# Reading a Designed Minibinder Against Ribonuclease P Protein, One Mutant at a Time

The target is the ribonuclease P protein component from the Parcubacteria group.

Target sequence: MALKKQNRLLGKDFLKNKKNGFWGRGVFLNIKINKNNFPESRFGFIVGLNISKKAVVRNLIKRRLRSIAEKNLPFIKKGFDIIVITRPQIVEKNYKKIEKDVLGALEQLKLLN

Starting binder, a 91-residue minibinder: DDFFEDFEFDDDDDDDDDTMQLLQIALEIEFLLSEAANGDPSSLKEAISLFIEFVAEFESVRSNLSSKWRKFFRSKQISFGAEIIKLLLKQ

Backbone model:
Amino acid sequence: MALKKQNRLLGKDFLKNKKNGFWGRGVFLNIKINKNNFPESRFGFIVGLNISKKAVVRNLIKRRLRSIAEKNLPFIKKGFDIIVITRPQIVEKNYKKIEKDVLGALEQLKLLN
Amino acid sequence: DDFFEDFEFDDDDDDDDDTMQLLQIALEIEFLLSEAANGDPSSLKEAISLFIEFVAEFESVRSNLSSKWRKFFRSKQISFGAEIIKLLLKQ
Repeated sequence: MALKKQNRLLGKDFLKNKKNGFWGRGVFLNIKINKNNFPESRFGFIVGLNISKKAVVRNLIKRRLRSIAEKNLPFIKKGFDIIVITRPQIVEKNYKKIEKDVLGALEQLKLLN
Repeated sequence: DDFFEDFEFDDDDDDDDDTMQLLQIALEIEFLLSEAANGDPSSLKEAISLFIEFVAEFESVRSNLSSKWRKFFRSKQISFGAEIIKLLLKQ
């Protein structure tokens, strides 16, 4: 269920990256990417208070996004830092709808193998 | 807890709610400014509105943030202000 450590983007790694990235657009989320210098792609998932004031809801959304990333990892190009920024429309959407939105944004960015 | 301020975005806990909220606002502003630079004037108006919210929220939670995150958000505040002015002058 959880992503391996090598595929997790840490705050310190995010803070080092000053370059403007490339954006992919979805309905429930936007994705920003930057090339990294590592053999693996790393994921960060931003689910803030504007999505829900309830921590249970925010954590559920984070877990679904992690699962989607882990499931699709073999089909995602390596060597990128990938930040998923959620939008309020993601609340109460099922796994399949969120997955389609993630993959659509990644396809715009040409990150799918 | 004696750990470094290594913050993982995909943590199951909400220990850094103030940081995550500010980060979400900042990244949304960055997205909107990118859209505005590509010729979408409604994105610029939305970015300005969200920037005002960002400034207020940053001031409100400033004392709760780590030193590294305060520096990051201050740098973003300055760069967002400059980019907004740049885009307004292109009208």

Every structure and every binding effect described here is computed; nothing has been measured at the bench.

## 1. Aspartate in place of Phe9, threonine in place of Gln21

Phe9 sits in the binder's long N-terminal loop, against target residues Leu9, Gly11, Phe14, Gly44 and Ile46. Gln21, on the first helix, rests on target Leu49. The first mutant puts aspartate in place of Phe9 and threonine in place of Gln21.

The pair is predicted to leave the binder's hold on the target about as it was, so the starting design remains the parent. Asp9 gives up the greasy contacts and only comes near target Arg8. Thr21 stays on Leu49 and adds a hydrogen bond to its backbone. The pose also shifts, and neighboring Glu8 loses its salt bridge with Arg8. The new polar contact may offset some of what the loop loses.

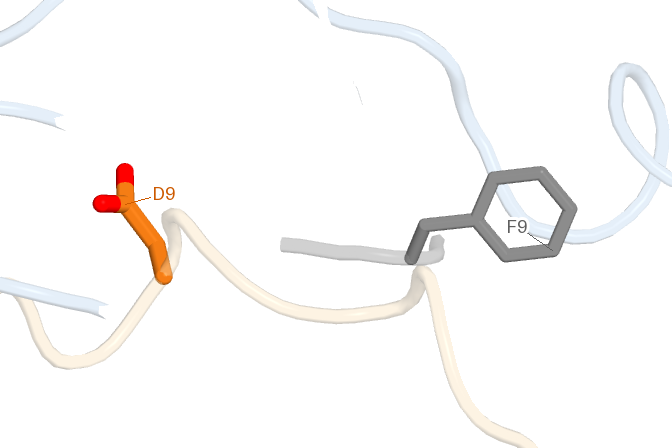
Aspartate in place of Phe9, with the old side chain in gray and the new one in orange; no target residue is close enough to be drawn. Here and below, any dashes link polar atoms that lie close in one sampled model; the description keeps to bonds found in a majority of the models.

## 2. Glutamate in place of Phe4, histidine in place of Gln24

Phe4, in the loop, has no steady partner on the target. Gln24, on the first helix, is far busier: it lies against target Ile46, Ile51 and Ile85, and hydrogen-bonds to Thr86 and to the backbone of Gly48 and Thr86. This mutant carries glutamate in place of Phe4 and histidine in place of Gln24.

Predicted binding affinity following the two mutations turns out far higher, and the double mutant becomes the parent. His24 keeps the isoleucine contacts and both backbone hydrogen bonds, and gains a hydrogen bond to target Asn50. Glu4 only comes near Lys12. A plausible reading is that histidine, flat and polar at once, suits a site that mixes isoleucines with polar groups, though the two mutations were not separated.

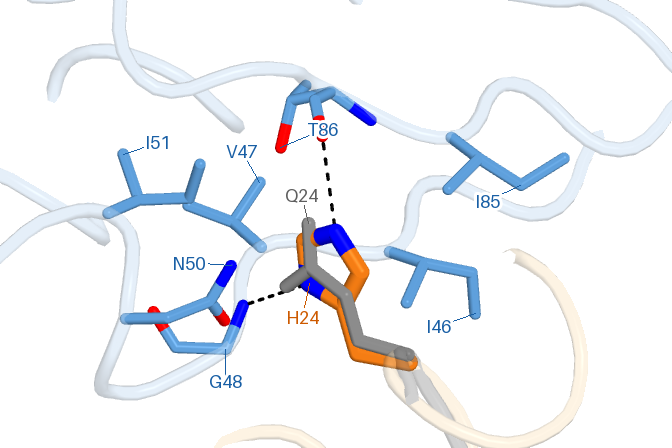
Histidine in place of Gln24, near target residues Ile46, Val47, Gly48, Asn50, Ile51, Ile85 and Thr86.

## 3. Tryptophan in place of Asp1, threonine in place of Gln21, valine in place of Phe31

Asp1 touches nothing on the target. Gln21 now hydrogen-bonds to the backbone of target Leu49 and Asn50 and rests on both. Phe31, further along the first helix, lies against target Trp23, Arg25 and Asn30. The mutant has tryptophan in place of Asp1, threonine in place of Gln21 and valine in place of Phe31.

Predicted effect: this set of mutations in the binder greatly weakens binding to the target. The parent stays. Trp1 finds no partner, Thr21 keeps only the Leu49 hydrogen bond, and Val31 reaches only Trp23. Valine is probably too small to replace the phenylalanine ring, but the blame cannot be assigned to one mutation.

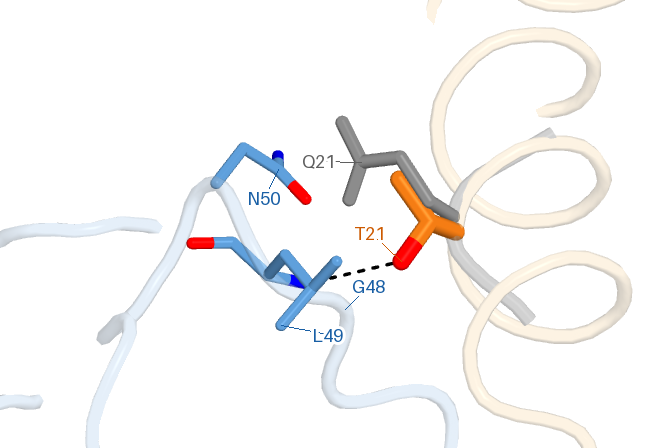
Threonine in place of Gln21, near target residues Gly48, Leu49 and Asn50.

## 4. Glutamine in place of Glu5, asparagine in place of Asp13, valine in place of Phe31

Glu5 lies loosely near target Lys12, and Asp13 contacts nothing; both are in the loop. Phe31 again covers Trp23, Arg25 and Asn30. Here glutamine replaces Glu5, asparagine replaces Asp13 and valine replaces Phe31.

What is modeled in this case is a triple mutant, and it appears to impair binding to the target severely. The parent is unchanged. Val31 again keeps only Trp23, while Leu27 nearby trades target Ile46 for Trp23. The lost aromatic surface is a likely contributor; the two lost negative charges may also matter against a target this rich in lysine and arginine.

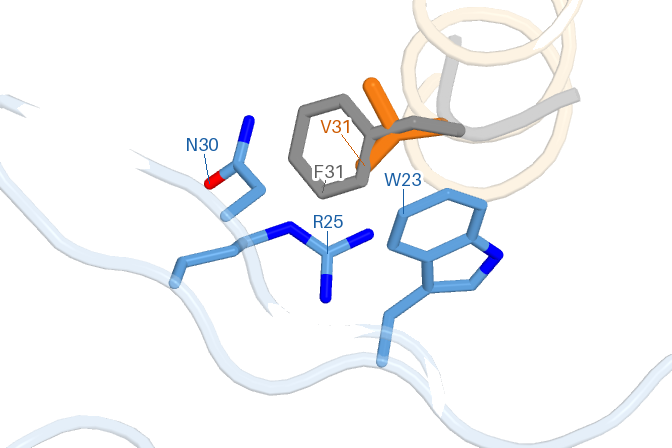
Valine in place of Phe31, near target residues Trp23, Arg25 and Asn30.

## 5. Tyrosine in place of Asp14, isoleucine in place of Leu23, valine in place of Phe31

Asp14, at the end of the loop, has no steady contact in this parent. Leu23 sits on the first helix against target Phe14 and Ile46, and Phe31 holds its usual place by Trp23, Arg25 and Asn30. The mutant combines tyrosine in place of Asp14, isoleucine in place of Leu23 and valine in place of Phe31.

Here the three mutations sharply lower predicted binding, and the parent carries on. The model does not settle on a bound arrangement worth trusting, so the new contacts cannot be read. Changing two greasy helix positions at once may well disturb the core of the interface.

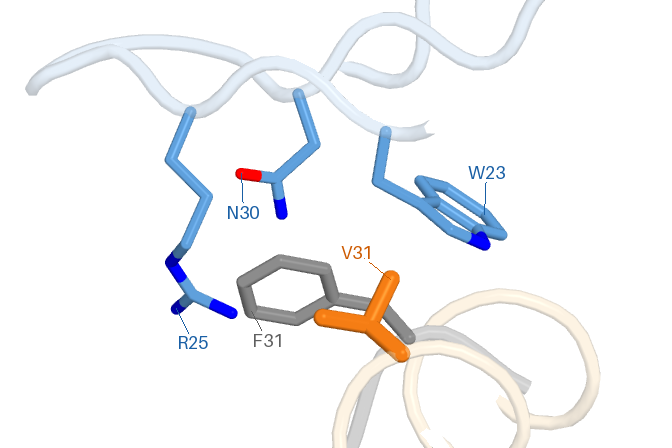
Valine in place of Phe31, near target residues Trp23, Arg25 and Asn30.

## 6. Leucine in place of Phe7, glutamine in place of Phe31, alanine in place of Glu35

Phe7, in the loop, only grazes target Leu10 and Lys12. Phe31 lies on Trp23, Arg25 and Asn30, and Glu35, one helical turn further on, forms a salt bridge with Arg25. This mutant has leucine in place of Phe7, glutamine in place of Phe31 and alanine in place of Glu35.

Scored as a prediction, the triple mutant earns a verdict of strongly detrimental. The parent is kept. Again no reliable pose emerges. Two of the mutations remove partners of Arg25, one aromatic and one charged, which probably leaves that arginine poorly satisfied.

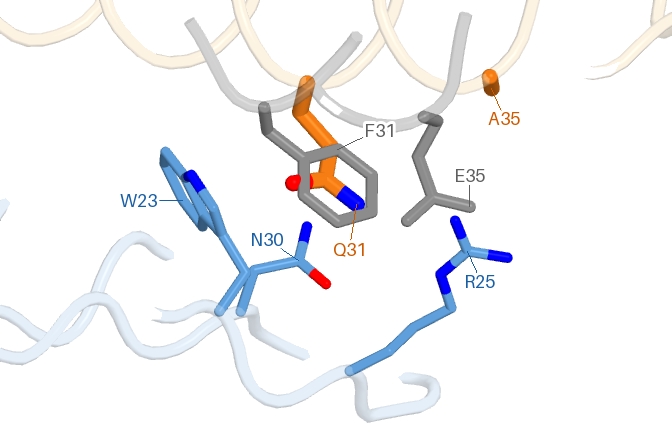
Glutamine in place of Phe31 and alanine in place of Glu35, near target residues Trp23, Arg25 and Asn30.

## 7. Asparagine in place of Asp10, phenylalanine in place of Glu30

Asp10 is a loop residue without a steady contact in this parent. Glu30, on the first helix, forms a salt bridge with target Lys32. The mutant puts asparagine in place of Asp10 and phenylalanine in place of Glu30.

The pair is predicted to leave the binder's hold on the target much looser than the parent's, so the parent stands. The model offers no dependable pose. Phenylalanine cannot pair with a lysine's charge as glutamate does, which is the likeliest cost here.

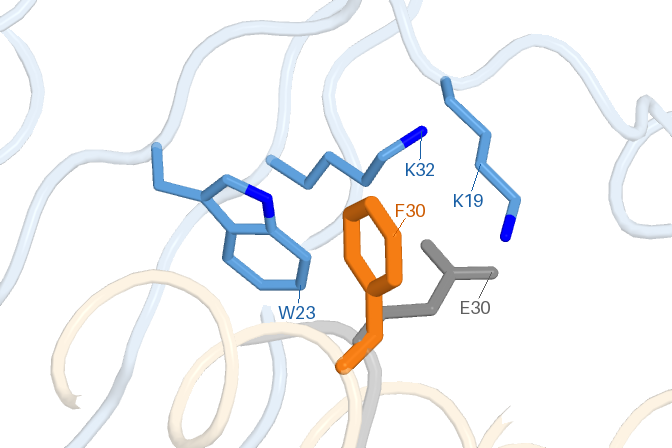
Phenylalanine in place of Glu30, near target residues Lys19, Trp23 and Lys32.

## 8. Aspartate in place of Glu5, isoleucine in place of Asp14, threonine in place of Gln21

Glu5 lies loosely near Lys12, and Asp14 touches nothing. Gln21 contacts Leu49 and Asn50 and hydrogen-bonds to the backbone of both. In this mutant aspartate replaces Glu5, isoleucine replaces Asp14 and threonine replaces Gln21.

Predicted binding affinity following these mutations turns out higher, and all three pass into the new parent. Ile14 now lies against target Gly11 and Phe14, while Thr21 keeps Leu49 and gives up Asn50. Asp5 reaches nothing, and the pose shifts. The gain plausibly comes from a greasy side chain meeting Phe14, although no mutation was tested alone.

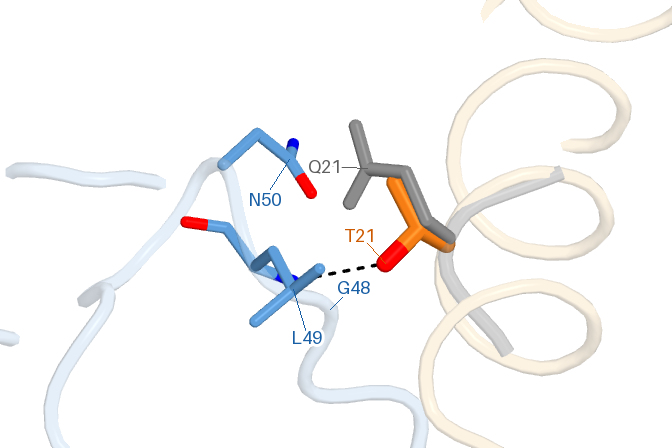
Threonine in place of Gln21, near target residues Gly48, Leu49 and Asn50.

## 9. Isoleucine in place of Thr21, lysine in place of Leu23, methionine in place of Phe31

Thr21 rests on Leu49 and hydrogen-bonds to its backbone; Leu23 lies on Phe14 and Ile46; Phe31 covers Trp23, Arg25 and Asn30. All three are on the first helix. The mutant has isoleucine in place of Thr21, lysine in place of Leu23 and methionine in place of Phe31.

Predicted effect: the triple mutation in the binder strongly weakens binding to the target, and the parent does not change. No pose is trustworthy. A charged lysine is a poor match for the greasy pair of Phe14 and Ile46, which probably accounts for part of the loss.

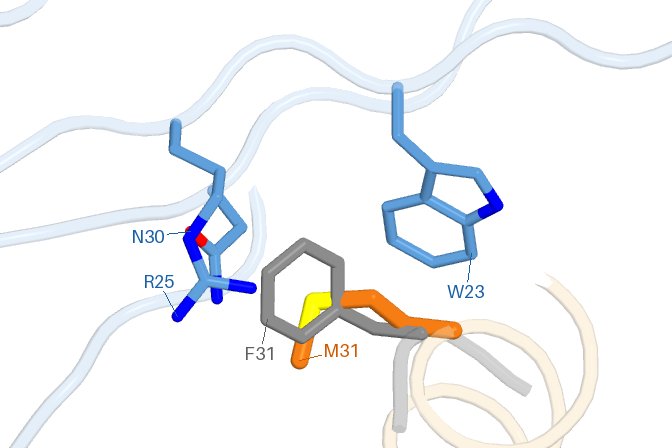
Methionine in place of Phe31, near target residues Trp23, Arg25 and Asn30.

## 10. Serine in place of Leu23, glutamine in place of Leu27

Leu23 contacts Phe14 and Ile46, and Leu27, one turn along the same helix, contacts Ile46 and Ile85. Here serine replaces Leu23 and glutamine replaces Leu27.

What is modeled in this case is a swap of two greasy residues for polar ones, and it appears to impair binding to the target badly. The parent remains. The bound arrangement is again unreliable. Polar side chains likely make poor substitutes against isoleucine and phenylalanine.

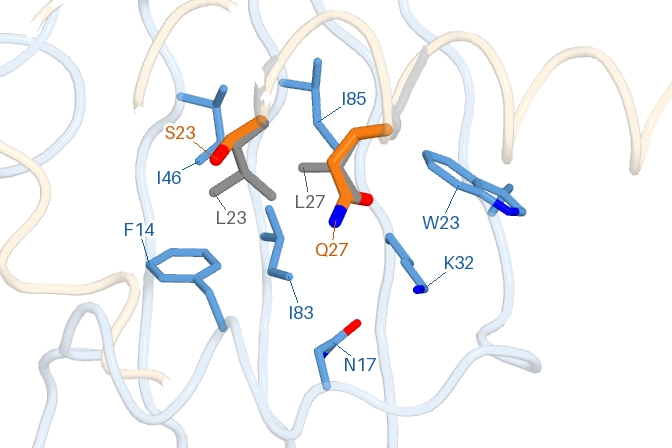
Serine in place of Leu23 and glutamine in place of Leu27, near target residues Phe14, Asn17, Trp23, Lys32, Ile46, Ile83 and Ile85.

## 11. Leucine in place of Met20, lysine in place of Phe31

Met20, near the start of the first helix, sits against target Ile46 and Val47. Phe31 lies on Trp23, Arg25 and Asn30. This mutant carries leucine in place of Met20 and lysine in place of Phe31.

Here the double mutation greatly lowers predicted binding, and the parent holds its place. Leu20 makes only loose contact around Ile46 and Val47. Lys31 still touches Trp23 and Asn30, but its positive charge now sits close to that of Arg25, and this repulsion is a likely part of the penalty.

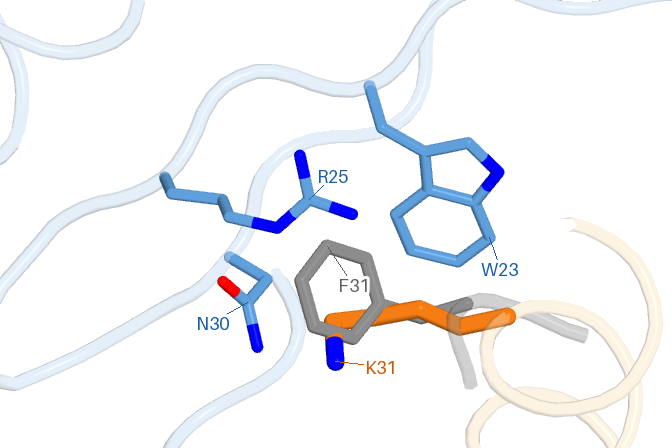
Lysine in place of Phe31, near target residues Trp23, Arg25 and Asn30.

## 12. Serine in place of Asp11, leucine in place of Ser34, methionine in place of Phe72

Asp11, in the loop, has no steady contact. Ser34, on the first helix, only brushes Trp23, and Phe72, on the third helix, lies against target Leu15. The mutant has serine in place of Asp11, leucine in place of Ser34 and methionine in place of Phe72.

Scored as a prediction, the triple mutant is judged detrimental, and the parent stays. Yet Ser11 gains hydrogen bonds with the backbone of Leu9, Leu34 settles on Trp23, and Met72 touches Lys12 as well as Leu15. The pose shifts, and Trp69 loses Leu15. The contacts do not explain the weaker prediction.

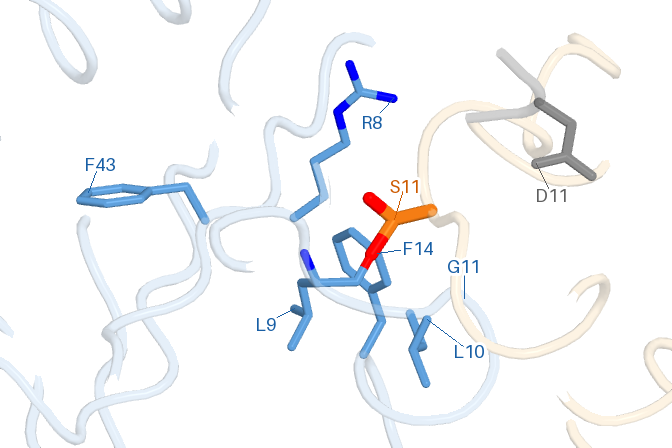
Serine in place of Asp11, near target residues Arg8, Leu9, Leu10, Gly11, Phe14 and Phe43.

## 13. Aspartate in place of Phe9, tyrosine in place of Leu27, aspartate in place of Glu28

Phe9 no longer touches the target in this parent. Leu27 lies on Ile46 and Ile85, and its neighbor Glu28 on Ile85. The mutant puts aspartate in place of Phe9, tyrosine in place of Leu27 and aspartate in place of Glu28.

These mutations are predicted to leave the binder's hold on the target tighter than the parent's, and all three are carried forward. Tyr27 spreads over Phe14, Trp23, Lys32, Ile46, Ile83 and Ile85. Asp28 keeps only loose contact, and Asp9 has none. The larger aromatic side chain probably helps by covering more of the greasy surface.

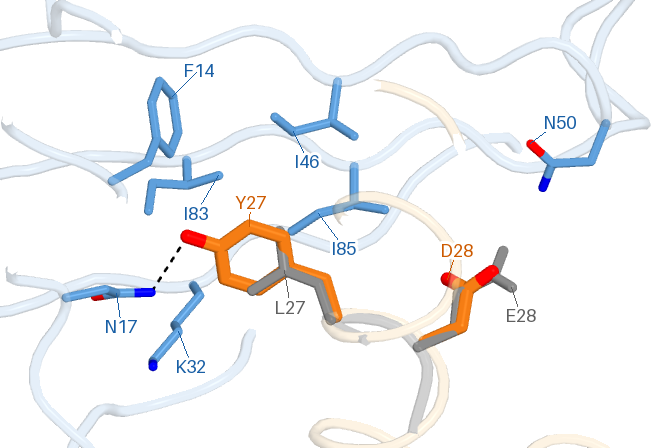
Tyrosine in place of Leu27 and aspartate in place of Glu28, near target residues Phe14, Asn17, Lys32, Ile46, Asn50, Ile83 and Ile85.

## 14. Glutamate in place of Asp13, glutamine in place of Glu53, leucine in place of Ser66

None of these positions touches the target: Asp13 is in the N-terminal loop, Glu53 on the second helix and Ser66 in the loop before the third. The mutant has glutamate in place of Asp13, glutamine in place of Glu53 and leucine in place of Ser66.

Predicted binding affinity following the three mutations turns out far lower, and the parent is retained. Glu13 does gain a salt bridge with target Arg66. Elsewhere, Met20 loses Val47, Trp69 loses Leu15, and Tyr27 exchanges its packing against Phe14 for a hydrogen bond to that residue's backbone. These modest changes do not account for so large a drop.

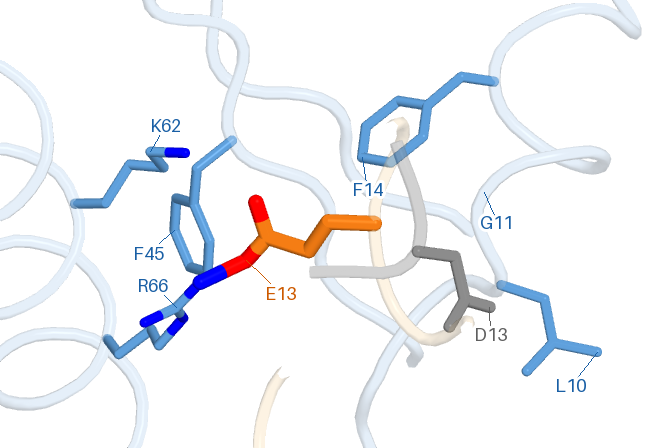
Glutamate in place of Asp13, near target residues Leu10, Gly11, Phe14, Phe45, Lys62 and Arg66.

## 15. Glutamine in place of Asp10, tryptophan in place of Met20, tryptophan in place of Tyr27

Asp10 makes no steady contact. Met20 lies on Ile46 and Val47, and Tyr27 on Phe14, Trp23, Lys32, Ile46, Ile83 and Ile85. Here glutamine replaces Asp10, and tryptophan replaces both Met20 and Tyr27.

Predicted effect: this combination in the binder markedly weakens binding to the target, so the parent continues. Trp20 trades Val47 for Phe14; Trp27 trades Lys32 for Asn17 and keeps the rest. With so much contact preserved, the size of the loss is not explained, though two bulkier side chains on one helix may fit poorly.

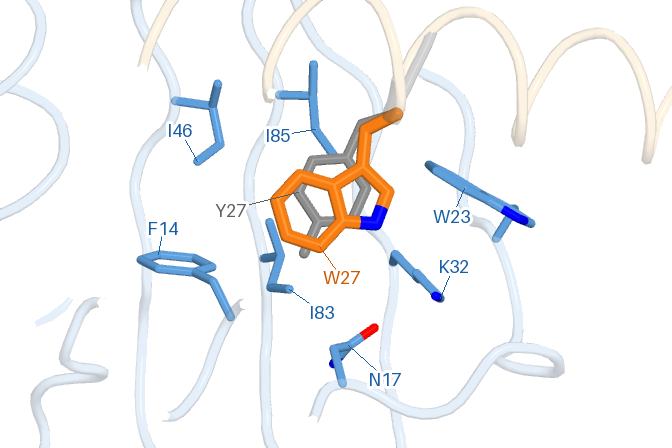
Tryptophan in place of Tyr27, near target residues Phe14, Asn17, Trp23, Lys32, Ile46, Ile83 and Ile85.

## 16. Tyrosine in place of Phe3, alanine in place of Asp9, glutamate in place of Asp11

All three positions are in the loop, and none has a steady contact with the target. The mutant has tyrosine in place of Phe3, alanine in place of Asp9 and glutamate in place of Asp11.

What is modeled in this case is a set of loop mutations, and it appears to leave binding to the target essentially unaffected. The parent is not replaced. The new side chains find no partners either, and Ile14 loses its contact with Gly11. Residues that stay clear of the target would be expected to matter little.

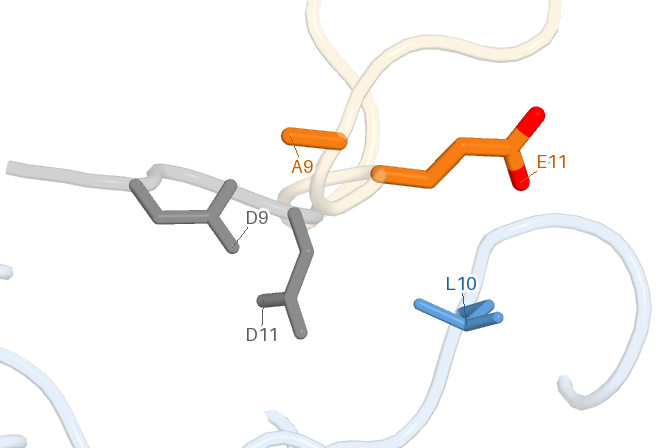
Alanine in place of Asp9 and glutamate in place of Asp11, near target residue Leu10.

## 17. Lysine in place of Asp13, serine in place of Asp17, valine in place of Tyr27

Asp13 is without a contact. Asp17, at the start of the first helix, rests on Leu49 and forms a salt bridge with target Arg58. Tyr27 makes its broad contact with the greasy surface. The mutant has lysine in place of Asp13, serine in place of Asp17 and valine in place of Tyr27.

Here the triple mutation strongly lowers predicted binding, and the parent stays. Ser17 keeps Leu49 but loses the salt bridge, while Val27 retains only Trp23, Ile46 and Ile85. The pose shifts too. Lost charge pairing and lost aromatic surface both probably contribute.

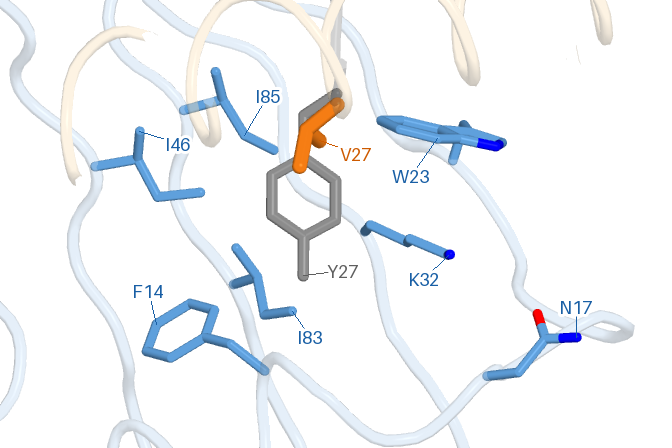
Valine in place of Tyr27, near target residues Phe14, Asn17, Trp23, Lys32, Ile46, Ile83 and Ile85.

## 18. Methionine in place of Glu30, tyrosine in place of Phe31, tyrosine in place of Lys68

Glu30 lies on Trp23 and Lys32 and forms a salt bridge with Lys32. Phe31 covers Trp23, Arg25 and Asn30. Lys68, on the third helix, touches Leu15. The mutant has methionine in place of Glu30 and tyrosine in place of both Phe31 and Lys68.

Scored as a prediction, this variant is detrimental, and the parent is not displaced. Met30 keeps Trp23 but loses Lys32. Tyr31 gains a hydrogen bond to Arg25 and loses Asn30, while Tyr68 adds Lys12. Glu35 also loses its salt bridge with Arg25. The missing charge pairs likely outweigh the new contacts.

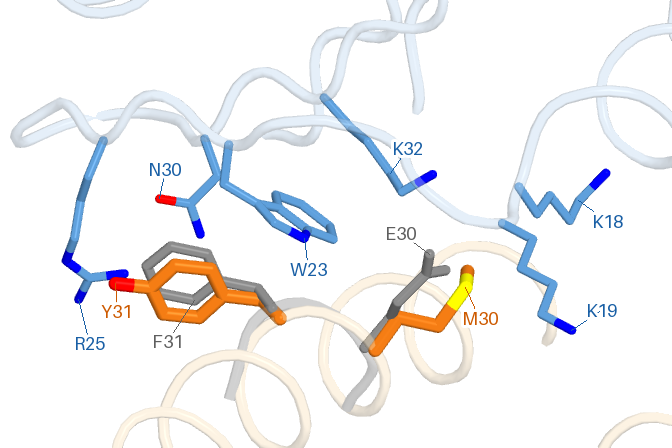
Methionine in place of Glu30 and tyrosine in place of Phe31, near target residues Lys18, Lys19, Trp23, Arg25, Asn30 and Lys32.

## The best design

The best design of the run is mutant 13, predicted to bind far better than the starting design. It carries Glu4, Asp5, Asp9, Ile14, Thr21, His24, Tyr27 and Asp28.

Final binder: DDFEDDFEDDDDDIDDDDTMTLLHIAYDIEFLLSEAANGDPSSLKEAISLFIEFVAEFESVRSNLSSKWRKFFRSKQISFGAEIIKLLLKQ

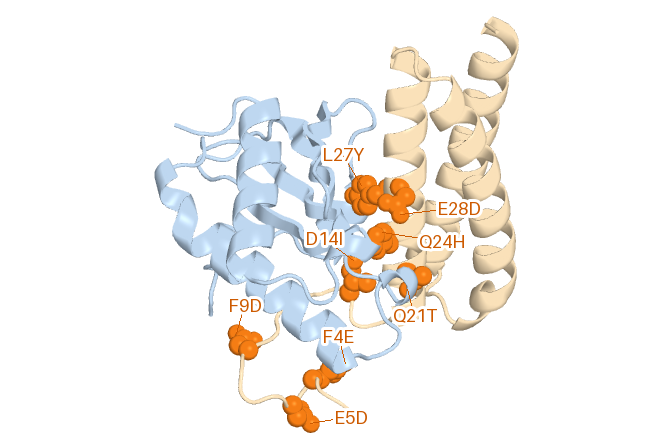
The whole final complex, with the target in pale blue, the binder in pale orange and the side chains that differ from the start as orange spheres.

## What this target wants from a binder

The predictions favor a first helix that is greasy along its middle and acidic where it meets the target's lysines and arginines. Position 23 wants leucine against Phe14 and Ile46: isoleucine, lysine and serine all appear only in much weaker mutants. Position 27 favors tyrosine, which came in with an improvement, while glutamine, valine and even tryptophan came with large losses. Position 31 favors phenylalanine over Trp23, Arg25 and Asn30; valine, glutamine, methionine, lysine and tyrosine all sit in weaker mutants. Methionine looks best at position 20, where leucine and tryptophan both fared badly in company.

Position 24 needs a side chain that can both touch isoleucines and form hydrogen bonds, and histidine is the best seen. Threonine at position 21 is acceptable, holding the backbone of Leu49. At position 14, isoleucine against Phe14 accompanied a gain, and tyrosine, in an earlier parent, a large loss.

Acidic residues belong at positions 17, 30 and 35, facing Arg58, Lys32 and Arg25. Each mutant that removed one of them is predicted to be weaker. The far end of the loop is more forgiving: position 9 accepts aspartate or alanine with little apparent cost.

What to avoid, then, is shrinking the aromatic residues, putting polar or positive side chains on the greasy stretch, and giving up acids that pair with the target's basic residues. Nearly all these mutations were tested in groups, so each lesson is a well-supported suspicion rather than an isolated effect.